# Shaping an antibody Fv against NrdH-redoxin

The target is NrdH-redoxin, a small redox protein, here from a bacterium of the candidate phyla. The site is an exposed loop together with the helix and strand surfaces beside it.

Target sequence: MKEEKVIVYSTPVCMYCNMLKDWFDEKGVKYESIDVSQDPEKARFIAEKTGQLGVPVTQIGEGDFVLGFDQVKLTEILKLD

Starting Fv sequence: VH: QVQLVQSGAEVKKPGSSVKVSCKASGGSFRNAAYSWVRQAPGQGLEWMGWIYPFLGMINYAQKFQGRVIITADESSNTAYMELNSLKSEDTAVYYCAKEGPIPDPGIGFFGISFIDIWGQGTMVTVSS VL: DIVLTQTPLSLPVSLGDQASISCRSSQSLVGINGNNMLHWYLQKPGQSPKLLIYKASNRASGVPDRFSGSGSGTDFTLKISRVEAEDLGVYFCSQNVNVLVKTFGAGTKLELK

Structure prediction before any mutation:
Amino acid sequence: MKEEKVIVYSTPVCMYCNMLKDWFDEKGVKYESIDVSQDPEKARFIAEKTGQLGVPVTQIGEGDFVLGFDQVKLTEILKLD
Amino acid sequence: QVQLVQSGAEVKKPGSSVKVSCKASGGSFRNAAYSWVRQAPGQGLEWMGWIYPFLGMINYAQKFQGRVIITADESSNTAYMELNSLKSEDTAVYYCAKEGPIPDPGIGFFGISFIDIWGQGTMVTVSS
Amino acid sequence: DIVLTQTPLSLPVSLGDQASISCRSSQSLVGINGNNMLHWYLQKPGQSPKLLIYKASNRASGVPDRFSGSGSGTDFTLKISRVEAEDLGVYFCSQNVNVLVKTFGAGTKLELK
């Protein structure tokens, strides 16, 4: 069940964002990356969904938003090894 | 240490506008959020809105939507608040206030979540 | 709209007393990270507000340990174990469980009997 749409909201200077993307690449997770520093409407969207201005934020499908580089929660939701 | 220095007191007539400045020093201007909070004489604190220049984000309190304009000038490290169509009940001290970053495990630089530094305040008096 | 109700609105004390100030929220202030997004500020006479406590229980830098914050969800308390003259002023609770919006309680005036 890795066919849910996965979106990583990030900025280029975010260390944890880059670590998360590297970890997804290692695990073979397909994702779209959105640079919220270039898209104020997306920045507002994730702030409203998460209650925080922090990145990375991982959106899985329509309803799951994972704040930060939370490997445990991402593994559980994406059903990774 | 971040300091916020605001423009001086103003006396305005009803129907006019005021623009208050807030100059930040001692830190990264771009990577902080700046709120505007007012306090009428003898009253409590009323949040008006904020700006986060790094993300280009602005949000206003519903009460002030359509009358308040919050901007930032990164070249001068200055935030501005303009309040239009002034009424006598807009007489207040206007504060700018900075939200500090709070590091959170696994989260980047955008963990800004509460006001930590306040400017000295700007008295705006609206009278006929 | 989240409403913060502070009690009491006025708290007369003698120096050396213990003081306790309540802030009650109309909705839970627990954010997605599990943090209580409730903060306390002190405004001394003629001064700007200053941060005392953030995220319910964390003292800001330079705040004496006689100040403590507690509570979670909707009910929060600020305690001062031994009131000093420099503690007099108005205490505000504030919330931003939605980081885009902030609200303040009406304030509690700590004053001498």
């Amino acid at each position: 069940m890795k066919e849910e749409k996965v979106i990583v909201y990030s900025t280029p200077v975010c260390m944890y964002c880059n670590m998360l993307k590297d970890w997804f690449d290692e695990k073979g997770v397909k994702y779209e990356s959105i640079d919220v520093s270039q898209d104020p409407e997306k920045a507002r969207f994730i702030a409203e969904k998460t209650g925080q201005l922090g990145v990375p934020v991982t959106q899985i499908g329509e309803g799951d938003f994972v704040l930060g580089f939370d490997q445990v929660k991402l593994t559980e939701i994406l059903k990774l090894d | 240490q971040v300091q916020l220095v605001q423009s001086g007191a103003e006396v305005k007539k009803p129907g006019s506008s005021v623009k208050v400045s807030c100059k930040a020093s001692g830190g990264s201007f771009r990577n902080a959020a700046y709120s505007w909070v007012r306090q009428a004489p003898g009253q409590g604190l009323e949040w008006m809105g904020w700006i986060y220049p790094f993300l280009g984000m602005i949000n206003y309190a519903q009460k002030f939507q359509g009358r308040v304009i919050i901007t930032a000038d990164e070249s001068s490290n200055t935030a501005y608040m303009e309040l239009n169509s002034l009424k006598s009940e807009d007489t207040a001290v206007y504060y700018c206030a900075k939200e500090g970053p709070i590091p959170d495990p696994g989260i980047g630089f955008f963990g800004i979540s509460f006001i930590d530094i306040w400017g000295q305040g700007t008295m705006v008096t609206v009278s006929s | 709209d989240i409403v913060l109700t502070q009690t009491p609105l006025s708290l007369p004390v003698s120096l050396g007393d213990q003081a306790s100030i309540s802030c009650r929220s109309s909705q839970s202030l627990v954010g997605i990270n599990g943090n209580n997004m409730l903060h306390w500020y002190l405004q001394k006479p003629g001064q700007s507000p200053k941060l005392l406590i953030y995220k319910a229980s964390n003292r800001a830098s330079g705040v004496p340990d006689r100040f403590s914050g507690s509570g979670s969800g909707t009910d929060f308390t600020l305690k001062i174990s031994r009131v000093e003259a420099e503690d007099l002023g108005v205490y505000f609770c504030s919330q931003n469980v939605n980081v885009l919006v902030k609200t303040f309680g009406a304030g509690t005036k700590l004053e001498l009997k």

All structures and binding effects described here are computed, not measured. Binder residues carry VH or VL and are numbered sequentially along each chain; residues without a prefix belong to the target. Each step makes changes to the template, the best design so far.

## The heavy-chain loops and the target's exposed loop

VH Ile107 rests against Leu67, while VH Phe109 has no stable contact. Would VH p.Ile107Leu + VH p.Phe109Tyr outperform the starting template? No, the two are predicted to tie, so the template stays. VH Leu107 makes a backbone hydrogen bond with Phe69, and VH Tyr109 bonds to the Gly54 backbone while lying against Gly54, Val55, Leu67 and Gly68. Extra contacts need not mean a better design.

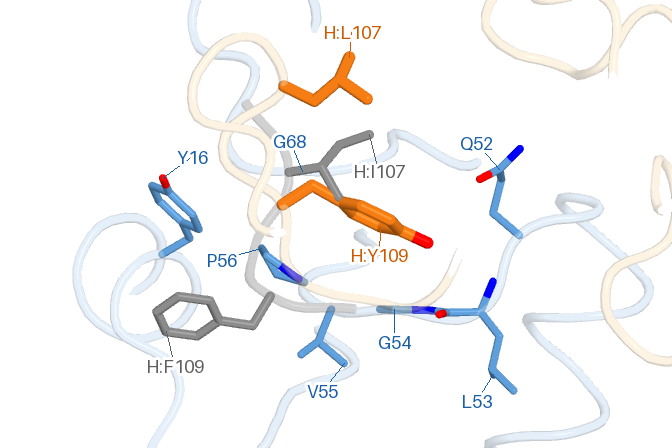
VH p.Ile107Leu + VH p.Phe109Tyr near Gly54, Val55 and Gly68, with old side chains gray, new ones orange and target residues blue. Each close-up shows one of several predicted models, with close polar atoms joined by dashes; the description keeps to bonds found in a majority of the models.

VH Trp50 presses on Leu53, and VL Asn33 grazes Gln52 and Leu67. Does binding drop with VH p.Trp50Arg + VL p.Asn33Val? Yes, predicted binding drops sharply, and the variant cannot be placed reliably. A charge probably suits the nonpolar Leu53 less than an aromatic ring does, though either change could be responsible.

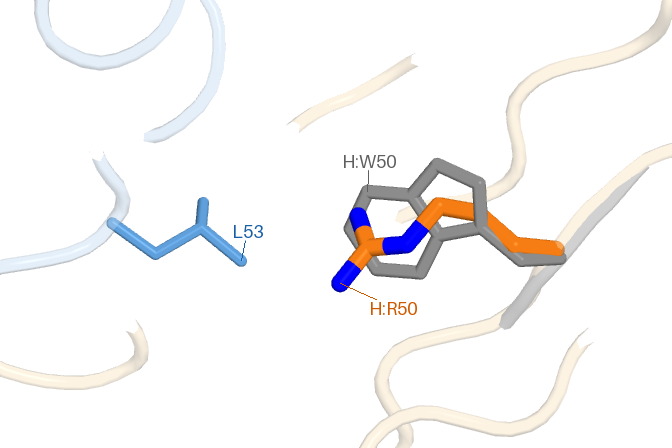
VH p.Trp50Arg beside Leu53, with the variant laid onto the template's pose.

VH Phe109 lacks a lasting partner, and VH Phe110 brushes Gly54 and Val55. True or false: VH p.Phe109Tyr + VH p.Phe110Leu weakens the binder? False; modelled binding barely shifts, and neither change is kept. VH Tyr109 meets Gly54, VH Leu110 meets Leu53 and Val55, and VL Val99 gains a backbone hydrogen bond with Gly51, all without evident benefit.

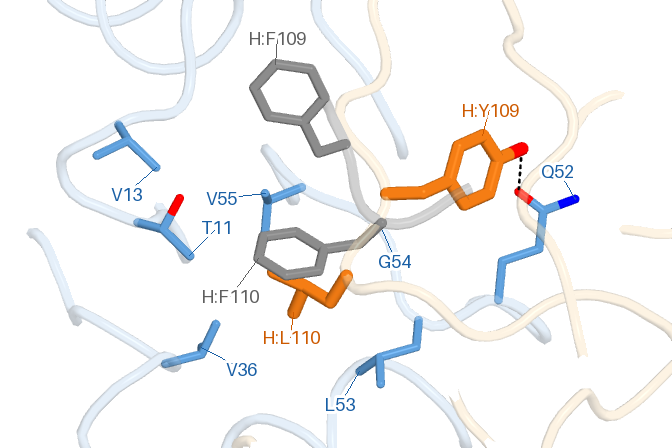
VH p.Phe109Tyr + VH p.Phe110Leu near Leu53, Gly54 and Val55.

Like VH Phe110, VH Gly111 only skims Gly54. Would VH p.Phe110Gly + VH p.Gly111Arg beat the template? No, a tie is predicted, and the template stands. VH Gly110 grazes Gly54 and VH Arg111 grazes Gln52, and the tie suggests that the lost ring contributes little.

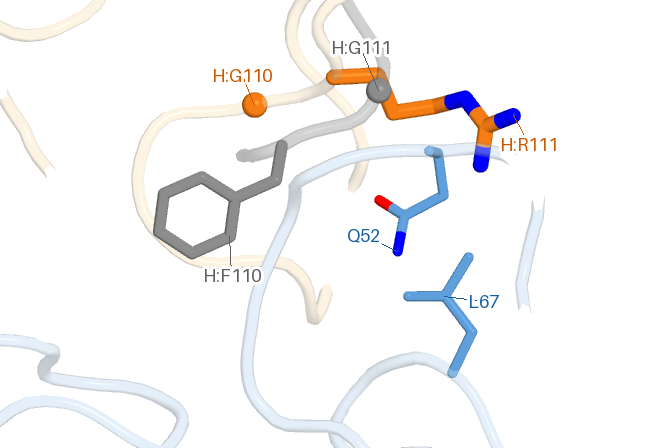
VH p.Phe110Gly + VH p.Gly111Arg with Gln52 and Leu67.

## CDR-L1 and CDR-H2

VL Ile32 sits against Thr50, and VL Val97 lightly touches Gly51. Judge VL p.Ile32Gln + VL p.Val97Leu: does binding drop? No, it holds steady in the prediction, and the pair is not adopted. VL Gln32 only brushes Thr50, Phe65 and Leu67, a largely nonpolar patch that may offer an amide little. VL Leu97 stays at the edge of Gly51.

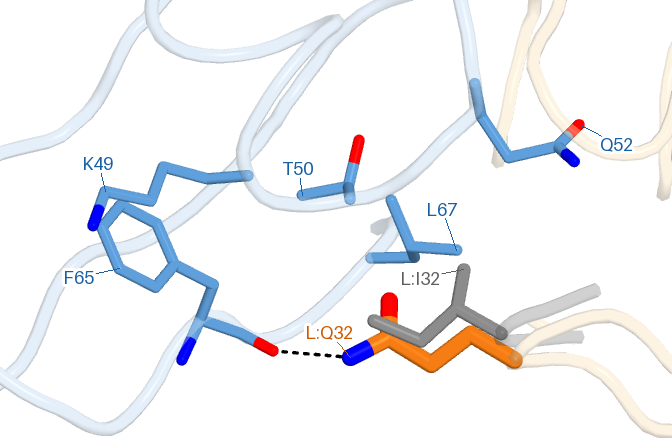
VL p.Ile32Gln near Thr50, Phe65 and Leu67.

VH Tyr52 lies against Leu53. True or false: VH p.Tyr52Arg makes a weaker binder? True, it is predicted to be weaker. No dependable bound structure emerges, but exchanging a ring for a charged side chain probably spoils the hydrophobic cover over Leu53.

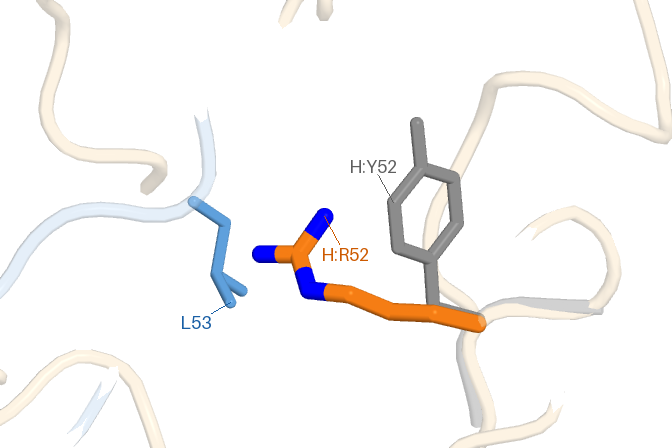
VH p.Tyr52Arg beside Leu53.

With VH Tyr52 on Leu53 and VL Ile32 on Thr50, would VH p.Tyr52Phe + VL p.Ile32Met outperform the template? Yes, it is predicted to, and both changes enter the template. VH Phe52 keeps a ring on Leu53, VL Met32 spans Thr50, Phe65 and Leu67, and VL Val99 gains a backbone bond with Gly51. Flexible, nonpolar methionine plausibly fits its patch, but neither change is tested alone.

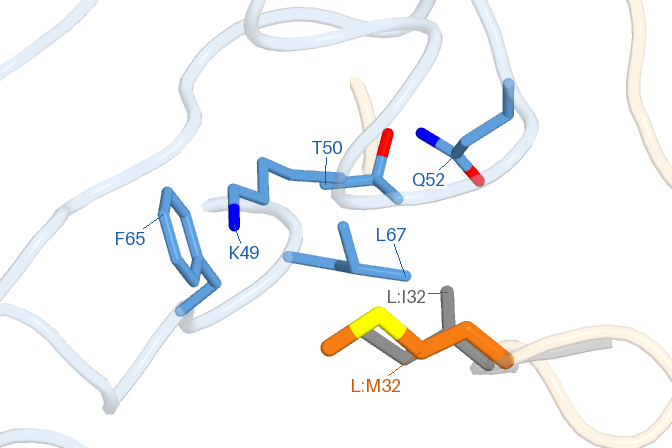
VL p.Ile32Met near Thr50, Phe65 and Leu67.

## CDR-L3 and the surrounding heavy-chain loops

VH Gly106 shares a backbone hydrogen bond with Phe69, and VL Leu100 rests on Ala47 in the target's helix. Does binding fall with VH p.Gly106Trp + VL p.Leu100His? Yes, computed binding falls steeply, leaving no trustworthy pose. Tryptophan may distort the loop, or histidine may suit Ala47 poorly.

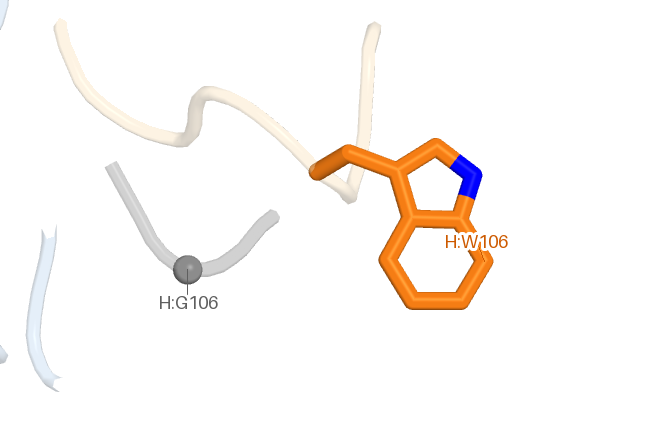
VH p.Gly106Trp laid onto the template's pose, with no target residue near enough to draw.

Neither VH Gly56 nor VH Pro101 touches the target consistently. True or false: VH p.Gly56Asn + VH p.Pro101Tyr weakens binding? False, predicted binding strengthens, and both changes are carried forward. The new residues also lack stable contacts, so contacts do not explain the gain; an effect on loop shape is possible.

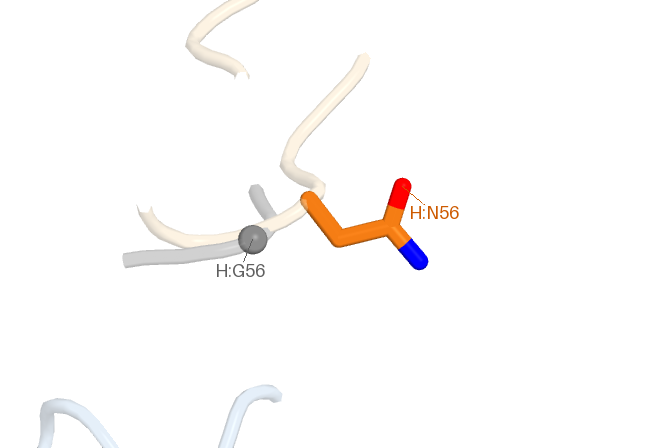
VH p.Gly56Asn, with no target residue near enough to draw.

VL Val99 bonds to the Gly51 backbone and nestles against Gly51, Gln52 and Leu53, while VL Leu100 covers Ala47 and Glu48. Would VL p.Val99Leu + VL p.Leu100Lys outperform the template? No, it is predicted to underperform badly. VL Leu99 touches Ala47, Gly51 and Leu53 without the bond, and VL Lys100 disengages. VH Ile58 and VH Asn59 lose their hydrogen bonds to Arg44, and VH Met57 leaves Ala43, suggesting a wider shift along the helix.

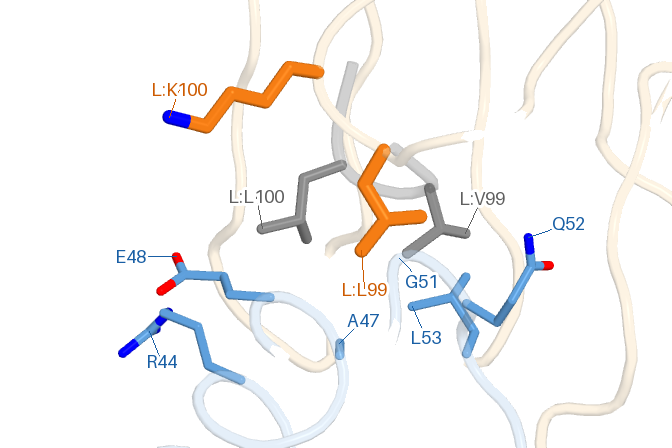
VL p.Val99Leu + VL p.Leu100Lys near Ala47, Glu48, Gly51 and Leu53.

VH Ile107 now lies on Gly54, and VL Asn98 skims Ala47 and Gly51. Judge VH p.Ile107Thr + VL p.Asn98Phe: does binding drop? Yes, it drops in the model. VH Thr107 makes a backbone bond with Phe69, VH Phe109 gains packing, and VL Phe98 grazes Gly51. However, the backbone bonds from VH Gly106 to Phe69 and from VH Gly108 to Val55 disappear, which may outweigh the gains.

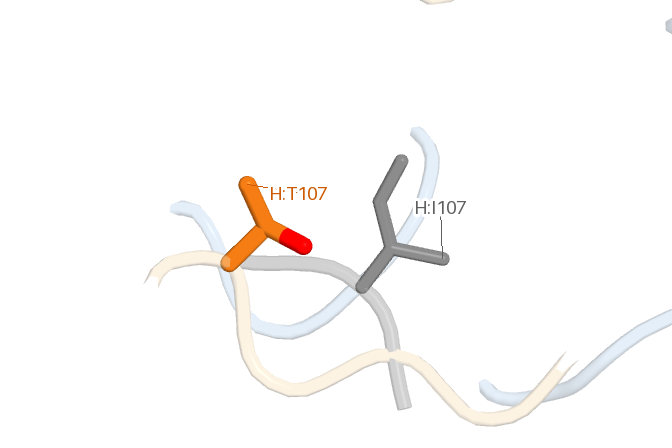
VH p.Ile107Thr, with no target residue near enough to draw.

VH Gly108 bonds to the Val55 backbone, and VH Phe109 brushes Thr11. True or false: VH p.Gly108Pro + VH p.Phe109Ile weakens the binder? True, weaker binding is expected. VH Pro108 meets Tyr16, VH Ile109 meets Gly54 and VH Phe110 reaches Val36, but the same two backbone bonds vanish. Proline's rigidity and lack of an amide hydrogen may contribute.

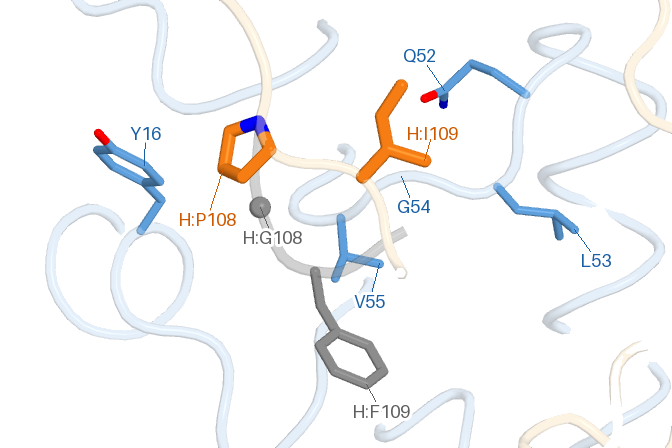
VH p.Gly108Pro + VH p.Phe109Ile near Tyr16, Gly54 and Val55.

VH Leu55 fits against Ser37 and Ala43, and VL Asn33 just reaches Leu67. Would VH p.Leu55Met + VL p.Asn33Thr beat the template? No, it is predicted to underperform. VH Met55 keeps Ala43 but loses Ser37, while VL Thr33 still grazes Leu67. Branched leucine may fill this spot better, though the two effects cannot be separated.

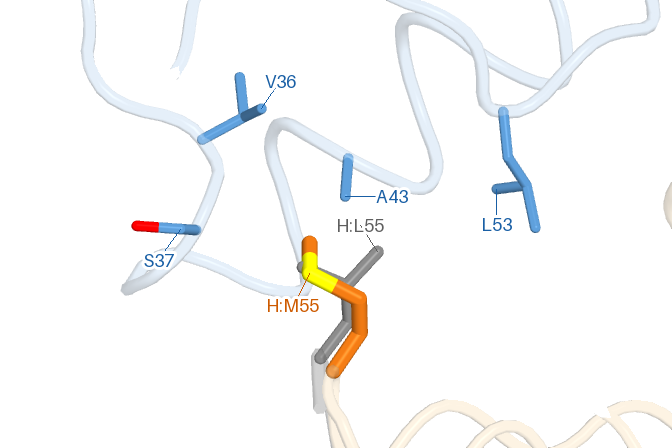
VH p.Leu55Met among Val36, Ser37, Ala43 and Leu53.

## CDR-H3 along the target's backbone

VH Phe110 shares a backbone hydrogen bond with Gly54. Judge VH p.Phe110Glu: does binding drop? No, predicted binding climbs greatly, and the change joins the template. VH Glu110 lies against Cys14 and Val55 and bonds to the Val55 backbone in place of VH Gly108. VH Ile107 leaves Gly54 and, with VH Gly108, takes over backbone bonding to Phe69 from VH Gly106, while VH Phe109 gains Gln52.

Glutamate seems to favor a new alignment of the loop, and no salt bridge is seen. Removing the ring is probably not enough, since the earlier pairs with leucine or glycine here only tie.

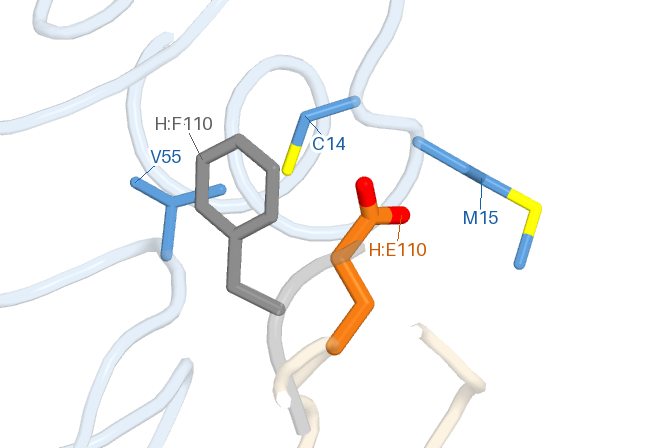
VH p.Phe110Glu beside Cys14, Met15 and Val55.

VH Gly111 skims Leu53 and Gly54, while VL Asn33 now touches and hydrogen-bonds to Gln52. True or false: VH p.Gly111Tyr + VL p.Asn33Tyr weakens binding? True, modelled binding is much weaker. VH Tyr111 settles on Gln52 and VL Tyr33 on Leu67. VH Ile112 trades its Leu53 backbone bond for one to Gln52, VH Glu110 loses its packing with Val55, and VL Val99 loses its packing with Gly51. The added rings may crowd the target's loop.

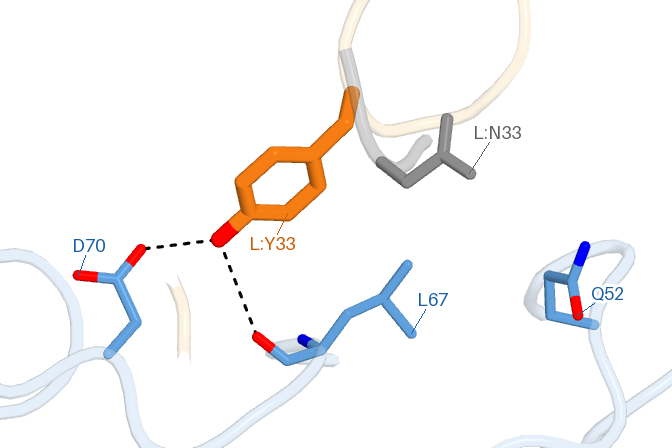
VL p.Asn33Tyr near Gln52, Leu67 and Asp70.

VH Pro105 makes only glancing contact with Tyr16. Would VH p.Pro105Gly outperform the template? No, it is predicted to fall far short. VH Gly105 bonds to the Val55 backbone, while VH Glu110 loses that bond and its Cys14 contact, and VH Gly108 loses its bond with Phe69. Proline probably matters by holding the loop in shape.

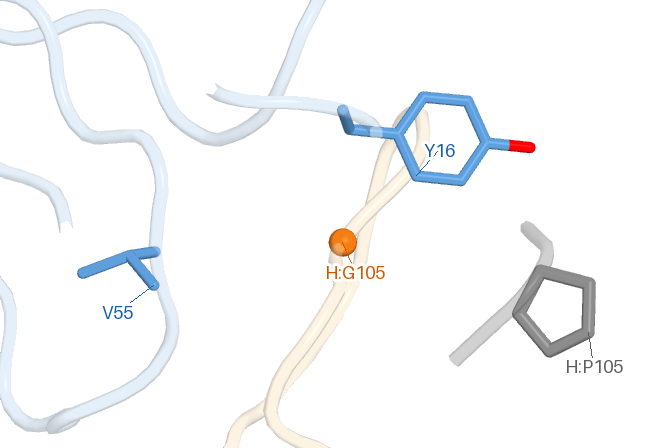
VH p.Pro105Gly near Tyr16 and Val55.

VH Ile107 bonds to the Phe69 backbone, and VH Ile112 both covers Leu53 and bonds to its backbone. Does binding drop with VH p.Ile107Tyr + VH p.Ile112Ala? Yes, the predicted drop is large. VH Tyr107 lies on Gly54 and Leu67, and VH Ala112 scarcely reaches Leu53. Despite new contacts elsewhere with Ser37 and Ala47, VH Gly108 loses its Phe69 bond and VH Phe109 leaves Gln52 and Leu67. Added bulk at one position or lost bulk at the other may unseat the loop.

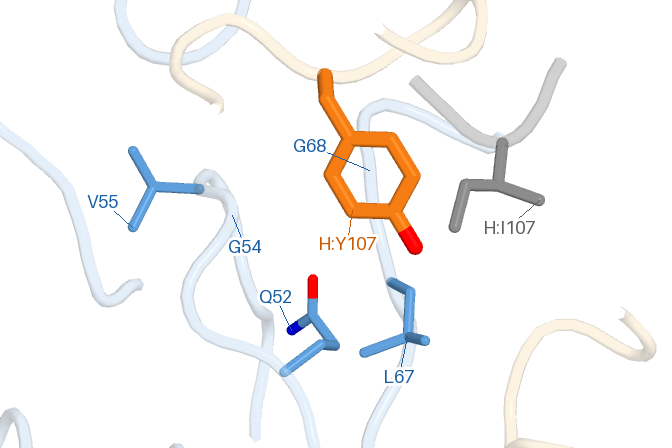
VH p.Ile107Tyr near Gly54, Val55 and Leu67.

## The whole interface

The best design carries VH p.Tyr52Phe + VH p.Gly56Asn + VH p.Pro101Tyr + VH p.Phe110Glu + VL p.Ile32Met. It is predicted to bind far better than the start, with a confidently modelled interface.

Final sequence: VH: QVQLVQSGAEVKKPGSSVKVSCKASGGSFRNAAYSWVRQAPGQGLEWMGWIFPFLNMINYAQKFQGRVIITADESSNTAYMELNSLKSEDTAVYYCAKEGYIPDPGIGFEGISFIDIWGQGTMVTVSS VL: DIVLTQTPLSLPVSLGDQASISCRSSQSLVGMNGNNMLHWYLQKPGQSPKLLIYKASNRASGVPDRFSGSGSGTDFTLKISRVEAEDLGVYFCSQNVNVLVKTFGAGTKLELK

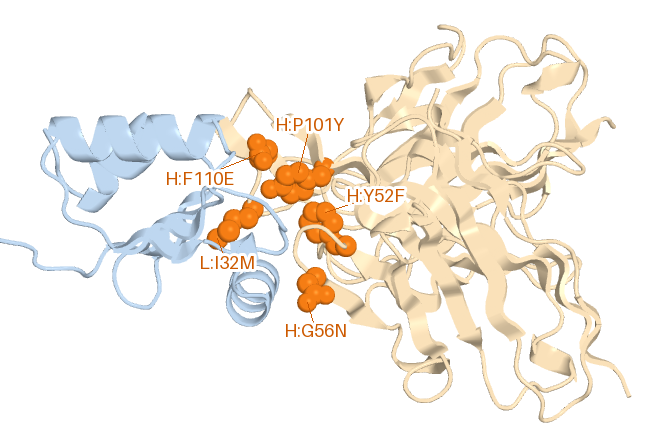
The final complex, with the target pale blue, the binder pale orange and side chains that differ from the start as orange spheres.

The predictions favor nonpolar cover around Leu53: rings at VH 50 and VH 52, and aliphatic side chains at VH 55, VH 57, VH 112 and VL 99. On the flanks, they favor VL Met32 against Thr50, Phe65 and Leu67, and VL Leu100 against Ala47. Hydrogen bonds from VH Asn59 to Arg44 and from VL Asn33 to Gln52 supply polar contacts.

In CDR-H3, they favor backbone pairing with Leu53, Val55 and Phe69, with glutamate at VH 110 and proline at VH 105, both supported by single changes. They disfavor arginine in place of the rings on Leu53 and glycine at VH 105. On the weaker evidence of paired changes, they also favor keeping VH Asn56 and VH Tyr101, and avoiding polar residues at VL 100 or tryptophan, proline and tyrosine in place of the glycines at VH 106, VH 108 and VH 111, respectively.